# Replacements in a nanobody directed at a Kitasatospora DUF7674 protein

The starting design was a 116-residue nanobody (VHH) that could not be placed reliably on its target, a DUF7674 family protein from Kitasatospora. All structures and binding outcomes here were computed, not measured.

Target sequence: MSRPDWVERLFSVDPILGEDDADLGITLLLARIGTNFSSNIHSIPRESQREILGIAEEVLESGDEEEKAAIATGFLEEILKAWDEGFDLKSLWEFVGPRSRSFCLDWNEFSGVASPEWMHQGQ

Starting binder: EVQLVESGGGLVQAGGSLRLSCAASGSTFKIIGVGWYRQAPGKQRVVVASIFGDGFADYSNSVKGRFTISRDNAKNTVYLQMNSLKPEDTAVYYCWLRVGRTLEYWGQGTQVTVSS

Co-folded model of the target and the binder:
């Protein structure tokens, strides 16, 4: 099964996000991308950071259920895990779109993590 | 602490089926993700199947259509139904849990051997 076009778009933003692995399901592939993104954030230009999060938001708006799950439970969950371990999500938050923000708040609540005030701003 | 016990491995003929179980015990926290990995002799441990949160089951392409991951929340048990087994499925199979956002637990592994 071929990947949706937005997956290729995502990889094309910056090679540090890695390469497609046809043996992975889409959710785990997006988790790997989330890990590579957060671990290497300082090597990714701010414009590219905005573009990557913009693609995530587009998928949450118009993707099918599997595509939305790949972004939400793959990509965004890995970013939240990185945040728990010290990743500076606050500096990235201005690029995080409204549907992505809503997921982050819901996931914090589901997983028992308090959402700081800055996550609520701009809702 | 969470402890994981795998069972259900063994020797099976090609084309056969096995069902692996992974029982989680100990102090229970919210289980965020569950999965199965396998490691063939001389190879790296690789993902076979996973479920995160209430999301979809995700499979490696090599097992898609043949294996089914499921969980029974009432029993804190994760299953891997393996059908149409091939010799290349021979490996030690490990269950994996993510608890909270940062804690991961691994089972001790159960051997699956598929003879031709």
């Amino acid at each position: 099964m071929s990947r949706p076009d937005w997956v290729e778009r995502l990889f094309s933003v910056d090679p540090i996000l890695g390469e497609d692995d046809a043996d992975l399901g889409i959710t785990l592939l997006l988790a790997r991308i989330g890990t590579n993104f957060s671990s290497n954030i300082h090597s990714i230009p701010r414009e590219s950071q905005r573009e990557i999060l913009g693609i995530a938001e587009e998928v949450l708006e118009s993707g099918d259920e599997e595509e939305k799950a790949a972004i939400a439970t793959g990509f965004l969950e890995e970013i939240l895990k990185a945040w728990d371990e010290g990743f500076d999500l606050k500096s990235l938050w201005e690029f995080v779109g409204p549907r992505s923000r809503s997921f982050c708040l819901d996931w914090n609540e589901f997983s028992g993590v308090a959402s700081p005030e800055w996550m609520h701003q701009g809702q | 602490e969470v402890q994981l016990v795998e069972s259900g491995g063994g020797l099976v003929q090609a084309g056969g089926s096995l069902r692996l179980s992974c029982a989680a015990s100990g102090s229970t926290f919210k289980i965020i993700g569950v999965g199965w990995y396998r490691q063939a002799p001389g190879k790296q441990r690789v993902v076979v199947a996973s479920i995160f949160g209430d999301g979809f089951a995700d499979y490696s392409n090599s097992v898609k259509g043949r294996f089914t991951i499921s969980r029974d929340n009432a029993k804190n048990t994760v299953y891997l139904q393996m059908n149409s087994l091939k010799p290349e499925d021979t490996a030690v199979y490990y269950c994996w849990l993510r608890v909270g956002r940062t804690l991961e637990y691994w089972g001790q592994g159960t051997q699956v051997t598929v003879s031709s």

Residues are numbered sequentially along each chain, not by an antibody scheme. Each candidate was made from the incumbent, the best design up to that point.

## K30Q/I32H

K30Q/I32H was evaluated for its effect on binding, and the prediction was favorable. The binder now adopted a defined position. In CDR1, His32 hydrogen-bonded to target Glu77 and lay against target Trp107, while Gln30 grazed target Phe110. Histidine offers both a flat ring and polar atoms, which plausibly suited this aromatic and acidic patch, although neither replacement was tested alone. The candidate became the incumbent.

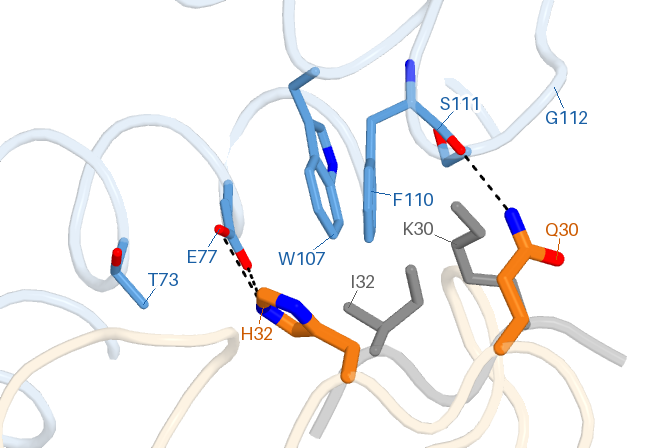
I32H and K30Q, with old side chains gray, new ones orange and target residues, including Glu77, Trp107 and Phe110, blue. Here and below, any dashes link polar atoms that lie close in one sampled model; the description keeps to bonds found in a majority of the models.

## D54S/T102I

D54S/T102I had a roughly neutral influence on predicted binding. In CDR2, Asp54 had made no consistent contact, and Ser54 only brushed target Ala69 and Thr73. In CDR3, Ile102 rested against target Lys81 as threonine had. Framework Asn61 lost a hydrogen bond to the backbone of target Ala22. The incumbent was retained.

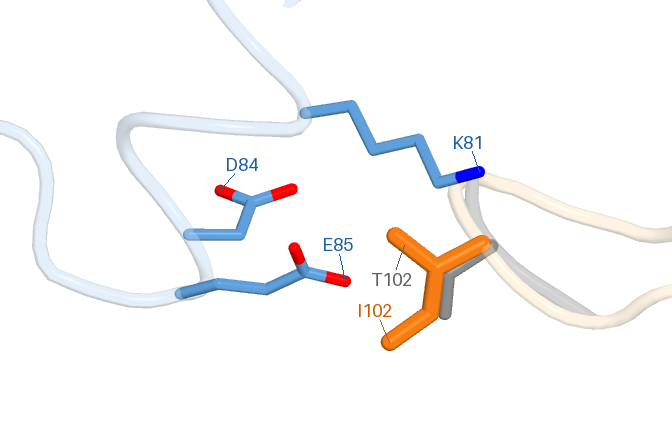
T102I beside target Lys81, Asp84 and Glu85.

## D54S/F56V/T102I

When D54S/F56V/T102I was put into the binder, predicted affinity rose sharply. Phe56 in CDR2 had leaned on target Glu65, Glu66 and Ala69, whereas Val56 lightly met target Thr27, Ala69 and Thr73. Binder Ser54 now hydrogen-bonded to target Thr73, and Ile102 lay against target Asp84 and Glu85. Binder His32 left target Glu77 for Ser111, Phe52 reached target Ala31, and Asp58 settled against target Leu28, away from the like charge of target Glu66.

Only F56V separated this candidate from the previous one. Removing the bulky ring probably let the binder reseat, though the other replacements may have been needed in the new arrangement. All three were carried forward.

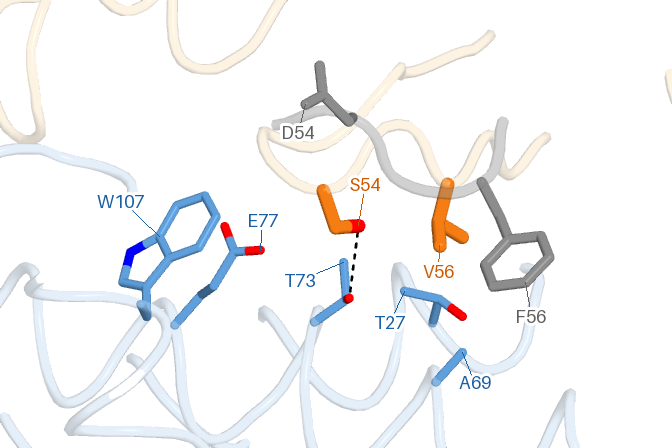
F56V and D54S near target Thr27, Ala69 and Thr73, with the old binder laid onto the new pose.

## H32Q/Y59T/R101F

The H32Q/Y59T/R101F variant's computed affinity appeared far lower than the incumbent's, and its placement became uncertain. Arg101 in CDR3 had formed a salt bridge with target Asp84, hydrogen-bonded to target Asn108 and the Leu80 backbone, and lain against target Ser111 and Val113. Phenylalanine can supply none of those polar interactions, a likely cause of the decline. However, binder His32 had also contacted target Ser111, and Tyr59 in CDR2 had shared a backbone hydrogen bond with target Gly25. The candidate was dropped.

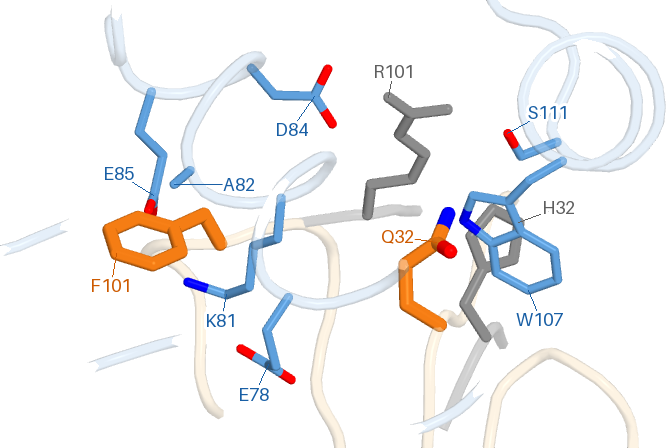
R101F and H32Q laid onto the earlier pose, near target Lys81, Asp84, Trp107 and Ser111.

## T28I/F29T

Introducing T28I/F29T increased predicted affinity. Neither CDR1 position contacted the target consistently, before or after, but neighboring Gln30 gained a hydrogen bond to the backbone of target Phe110. The replacements may have acted indirectly, by altering how the loop presented that glutamine. Both were kept.

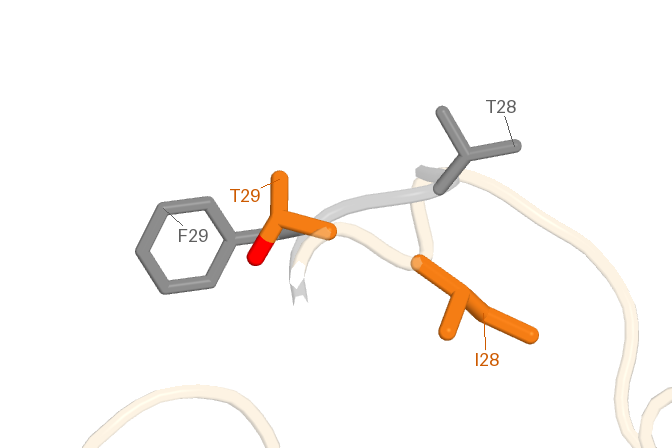
T28I and F29T, with no target residue near enough to draw.

## Q30I/G53A/E104D

Q30I/G53A/E104D was assessed, and the computed effect on binding was unfavorable. Binder Ile30 lay against target Phe110 but lacked the amide that had hydrogen-bonded to its backbone. In CDR3, the shorter Asp104 gave up the salt bridge from Glu104 to target Lys81. In CDR2, Ala53 turned glycine's faint contacts with target Trp107 and Phe110 into closer packing. Binder His32 gained a hydrogen bond to target Ser111, while Phe52 left target Ala31. The losses apparently outweighed the gains, and the incumbent stood.

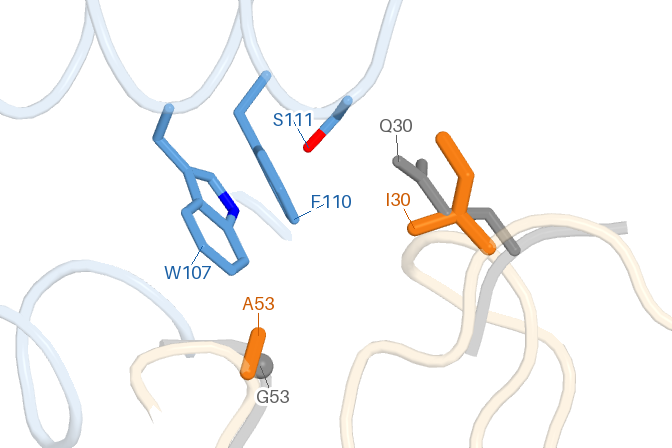
G53A and Q30I beside target Trp107, Phe110 and Ser111.

## Y59W/E104Y

Y59W/E104Y strongly disfavored modelled binding. Binder Trp59 kept the backbone hydrogen bond with target Gly25, while Tyr104 lay against target Lys81 with no charge to pair with it. Binder Arg98 moved away from that lysine but lost its salt bridge to target Glu78, and Phe52 lost contact with target Ala31. One or both larger rings may have disturbed the surrounding fit. Neither was kept.

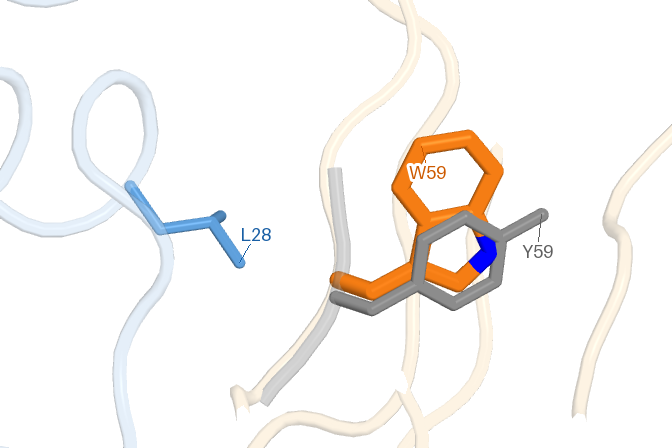
Y59W near target Leu28.

## S50Y/R101K

With S50Y/R101K in the binder, predicted affinity fell steeply. Tyr50 in CDR2 made fuller contact with target Leu28 than serine had, and the binder's Gly53 backbone gained a hydrogen bond to target Glu77. Binder Lys101, however, held none of arginine's contacts, and Ile102 lost target Asp84. Positive charge alone seemed insufficient, perhaps because lysine lacks the flat guanidinium group that donates hydrogen bonds in several directions. The bulk of Tyr50 could also have contributed. The candidate was set aside.

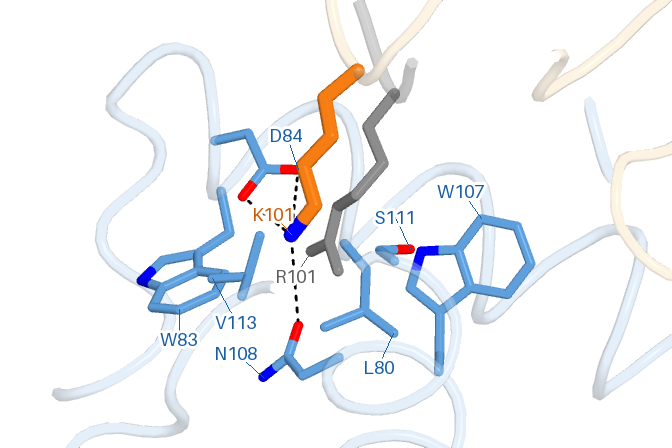
R101K among target Leu80, Asp84, Trp107, Asn108 and Val113.

## L103N

The L103N variant's predicted affinity seemed about the same as the incumbent's. Neither leucine nor asparagine at this CDR3 position engaged the target steadily, which probably explained why a change in polarity mattered so little. Leucine stayed.

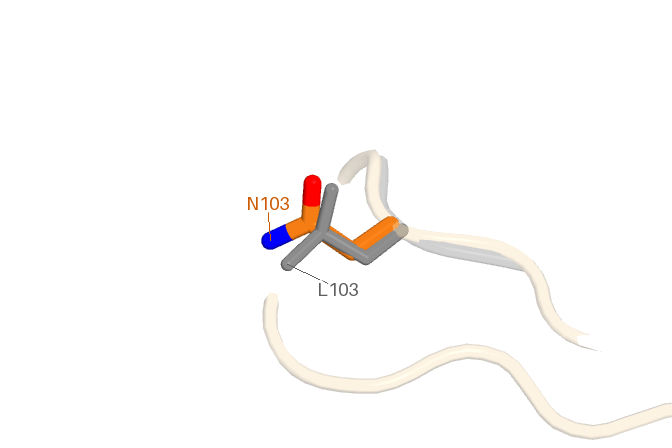
L103N, with no target residue within drawing range.

## R98Y

Introducing R98Y greatly decreased computed affinity and left no dependable binding arrangement. Arg98 in CDR3 had formed a salt bridge with target Glu78 while lying alongside target Lys81, despite their like charges. Tyrosine removed that repulsion, but also the salt bridge. As a lone replacement, it showed that the position mattered, probably through arginine's charge and flexible reach. Arginine was retained.

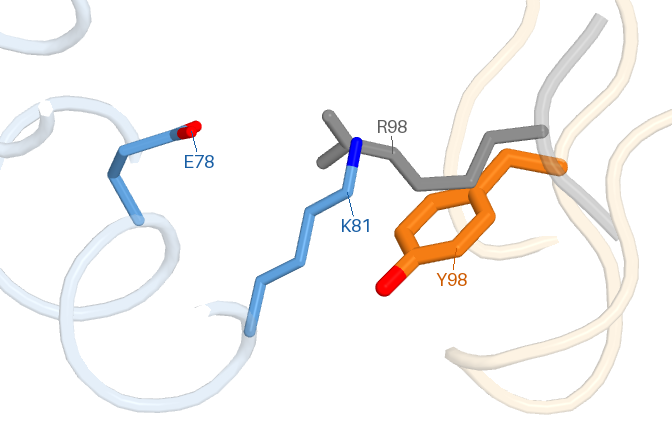
R98Y beside target Glu78 and Lys81.

## F52N/D58S/Y59R

F52N/D58S/Y59R was evaluated, and the binding prediction was strongly unfavorable, with no reliable placement. In CDR2, Phe52 had covered target Thr27, Leu28, Ala31 and Thr73. Binder Asp58 had hydrogen-bonded to the backbone of target Ile26, Thr27 and Leu28, next to the bond between binder Tyr59 and target Gly25. A carboxylate suits this spot because the first turn of a helix exposes backbone NH groups. Losing both ring and carboxylate probably undermined the patch, though the effects were not separated. The incumbent remained.

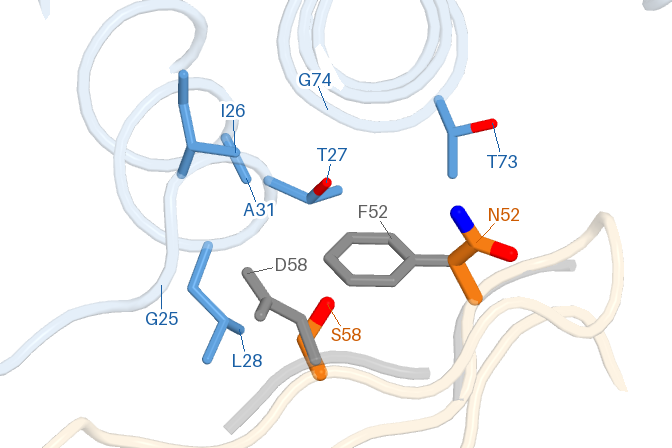
D58S and F52N laid onto the earlier pose, near target Ile26, Thr27, Leu28, Ala31 and Thr73.

## S50F/F52E

S50F/F52E within CDR2 heavily disfavored predicted binding, and the complex was poorly defined. Binder Ser50 had only skimmed target Leu28, so phenylalanine brought considerable bulk to a light contact. Binder Glu52 put a charge where a ring had covered target Leu28, Ala31 and nearby threonines. Crowding, the cost of burying a charge, or both could have been responsible. The pair was discarded.

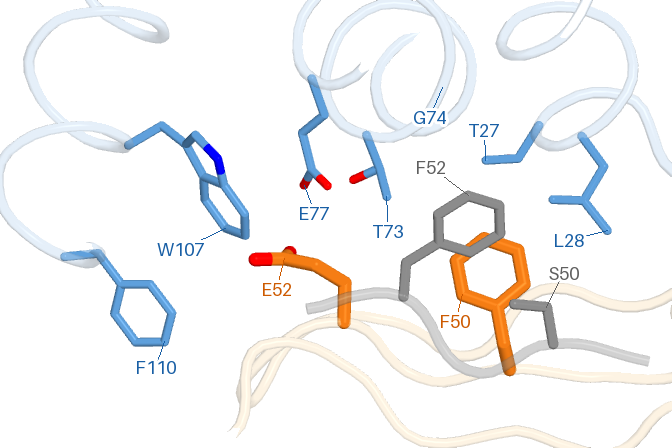
F52E and S50F near target Thr27, Leu28, Thr73 and Glu77.

## S54K

When S54K was put into the binder, expected affinity dropped sharply and no trustworthy orientation emerged. Binder Ser54 had sat against target Thr73 and hydrogen-bonded to it. That close approach apparently accommodated a small hydroxyl much better than a long, charged side chain. Serine stayed.

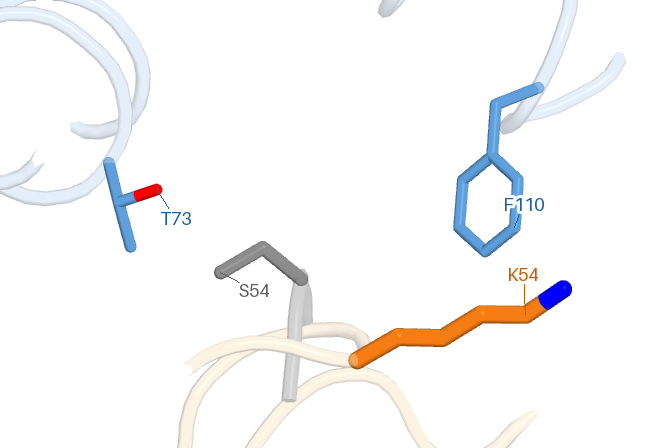
S54K laid onto the earlier pose, beside target Thr73 and Phe110.

## G53A/A57I/E104D

The G53A/A57I/E104D variant's modelled affinity appeared higher than the incumbent's. The methyl of binder Ala53 again met target Trp107 and Phe110, and Asp104 again lacked the salt bridge to target Lys81. Position 57 in CDR2 made no lasting contact as either residue. Binder Val56 drew closer to target Thr27 and Thr73, while Phe52 lost target Thr27 and Ala31, and Asp58 lost its bond to the backbone of target Ile26.

G53A and E104D had fared worse alongside Q30I on the same incumbent. The difference therefore lay in keeping Gln30, adding Ile57, or both, and the Glu104 salt bridge was dispensable in this setting. The candidate became the incumbent.

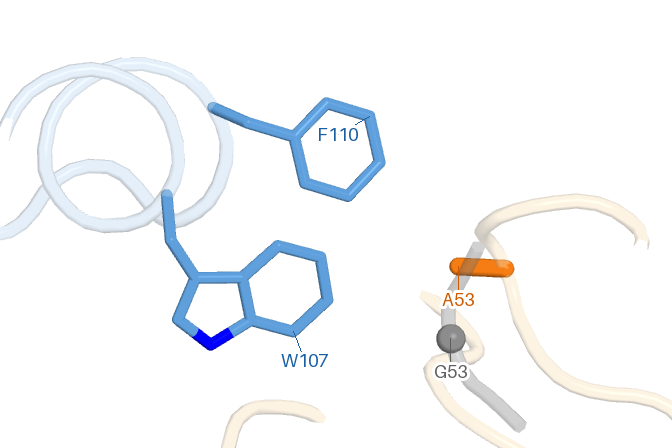
G53A beside target Trp107 and Phe110.

## A53W/R98E/R101W

Introducing A53W/R98E/R101W greatly reduced predicted affinity, and the binder could no longer be positioned with confidence. R98E reversed the charge facing target Glu78, and R101W removed the partner of target Asp84. A53W placed a large ring where a methyl had fitted against target Trp107 and Phe110. Any of these could have been damaging, and none was carried forward.

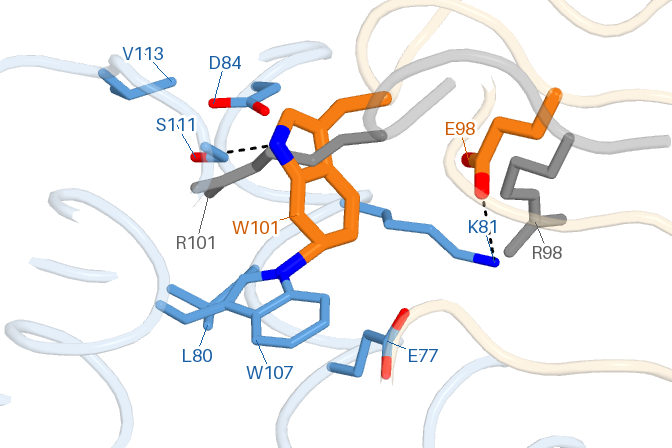
R101W and R98E near target Glu77, Lys81, Asp84 and Trp107.

## S54H/V56L/D58G

S54H/V56L/D58G was assessed, and its modelled effect on binding was very unfavorable. Binder His54 contacted target Phe110 in place of serine's hydrogen bond to target Thr73. Binder Leu56 kept target Thr73 but exchanged target Thr27 for Ala69. Binder Gly58, with no carboxylate for the helix end, scarcely reached target Leu28. Gains elsewhere, including binder Phe52 against target Thr27, apparently could not offset the lost polar contacts. The incumbent held.

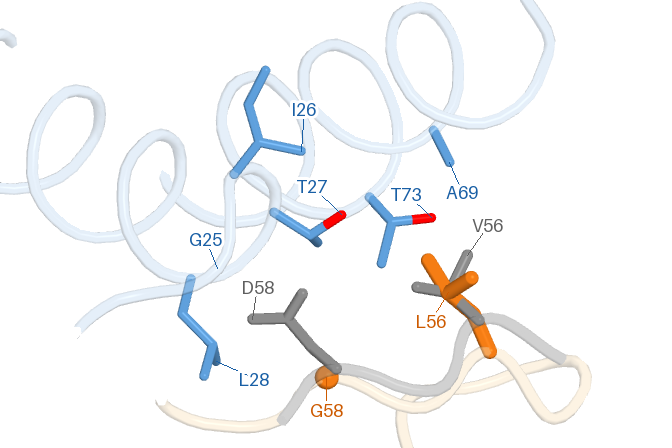
V56L and D58G near target Gly25, Thr27, Leu28, Ala69 and Thr73.

## S50W/D58E/R98H

S50W/D58E/R98H strongly disfavored computed binding. Binder Glu58 hydrogen-bonded to the target backbone from Ile26 to Leu28 and to the side chain of target Thr27, while Trp50 pressed against target Leu28. Yet binder His98 lacked the salt bridge to target Glu78, Ala53 lost target Phe110, and Val56 lost target Thr27 and Thr73. Losing arginine was a plausible cause, given R98Y, and the larger CDR2 residues may also have displaced their neighbors. The candidate was rejected.

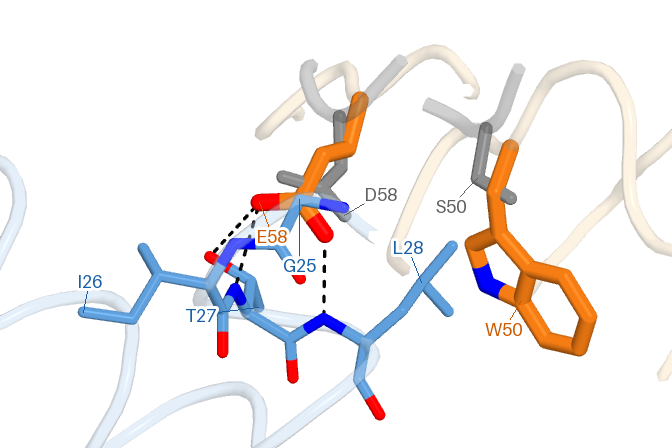
D58E and S50W beside target Gly25, Ile26, Thr27 and Leu28.

## V56A/D58S

With V56A/D58S in the binder, predicted affinity fell a long way. Binder Ala56 no longer reached target Thr27 or Thr73. Binder Ser58 still touched target Leu28 but did not hydrogen-bond to its backbone, and the binder's Asn61 backbone lost a bond to target Asp23. The shorter side chains seemed to loosen this side of the interface. Valine and aspartate were retained.

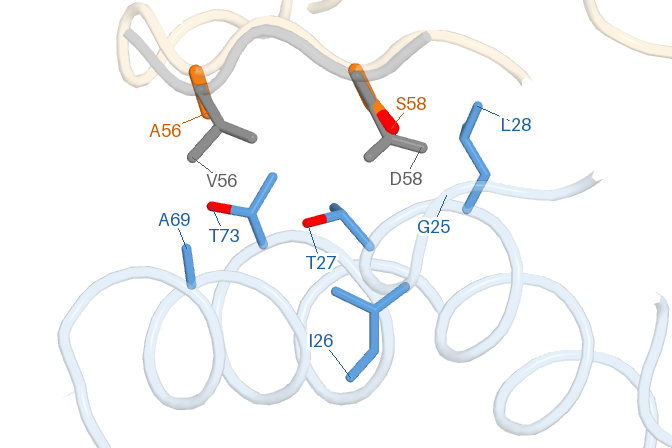
D58S and V56A near target Gly25, Thr27, Leu28 and Thr73.

## V34M

The V34M variant's predicted affinity appeared higher than the incumbent's. Neither residue at this CDR1 position made sustained target contact. Binder Asp58 shifted a hydrogen bond from the backbone of target Leu28 to that of Thr27, Tyr59 regained its backbone bond with target Gly25, and Ala53 lost target Trp107. These mixed changes did not clearly explain the gain, which may have come from packing within the binder. Met34 was kept.

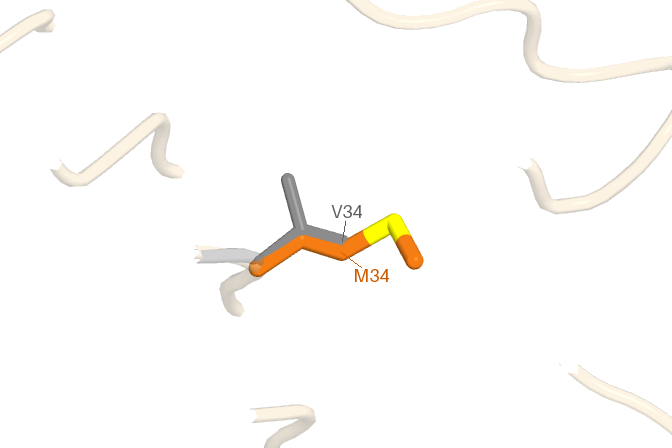
V34M, with no target residue close enough to show.

## The final design and what the target wants

The V34M candidate was the best overall, with a confidently modelled interface and far better predicted binding than the start. It carried T28I/F29T/K30Q/I32H/V34M/G53A/D54S/F56V/A57I/T102I/E104D.

Final binder: EVQLVESGGGLVQAGGSLRLSCAASGSITQIHGMGWYRQAPGKQRVVVASIFASGVIDYSNSVKGRFTISRDNAKNTVYLQMNSLKPEDTAVYYCWLRVGRILDYWGQGTQVTVSS

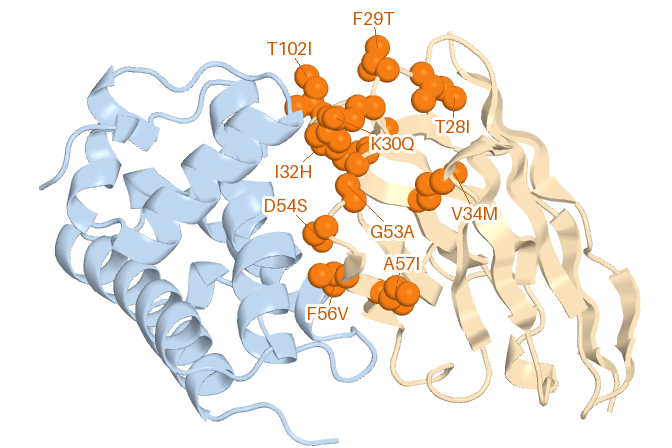
The final complex, with the target pale blue, the binder pale orange and side chains that differ from the start as orange spheres.

In CDR3, the predictions favored arginines facing the target's acidic helix: Arg98 paired with target Glu78, and Arg101 with target Asp84, Asn108 and the Leu80 backbone. In CDR2, they favored an aromatic Phe52 over target Leu28 and Thr73, and the Asp58 carboxylate against the backbone of target Ile26 and Thr27. Between these, compact residues did best, with Ala53 against target Phe110, Ser54 bonded to target Thr73, and Val56 against target Thr27 and Thr73.

Around this core, the preferred design set polar Gln30 and His32 against target Trp107, Phe110 and Ser111, and Ile102 against target Asp84 and Glu85. Its framework also contributed, with Val47 on target Leu28 and Ser60, Asn61 and Ser62 around target Asp23.

The predictions disfavored candidates that replaced either arginine, Phe52 or Asp58, or that put large side chains at binder positions 50, 54 or 56, although much of that evidence came from combined replacements. They also rewarded some CDR1 changes outside direct contact, suggesting that residues supporting a loop deserve attention alongside those touching the target.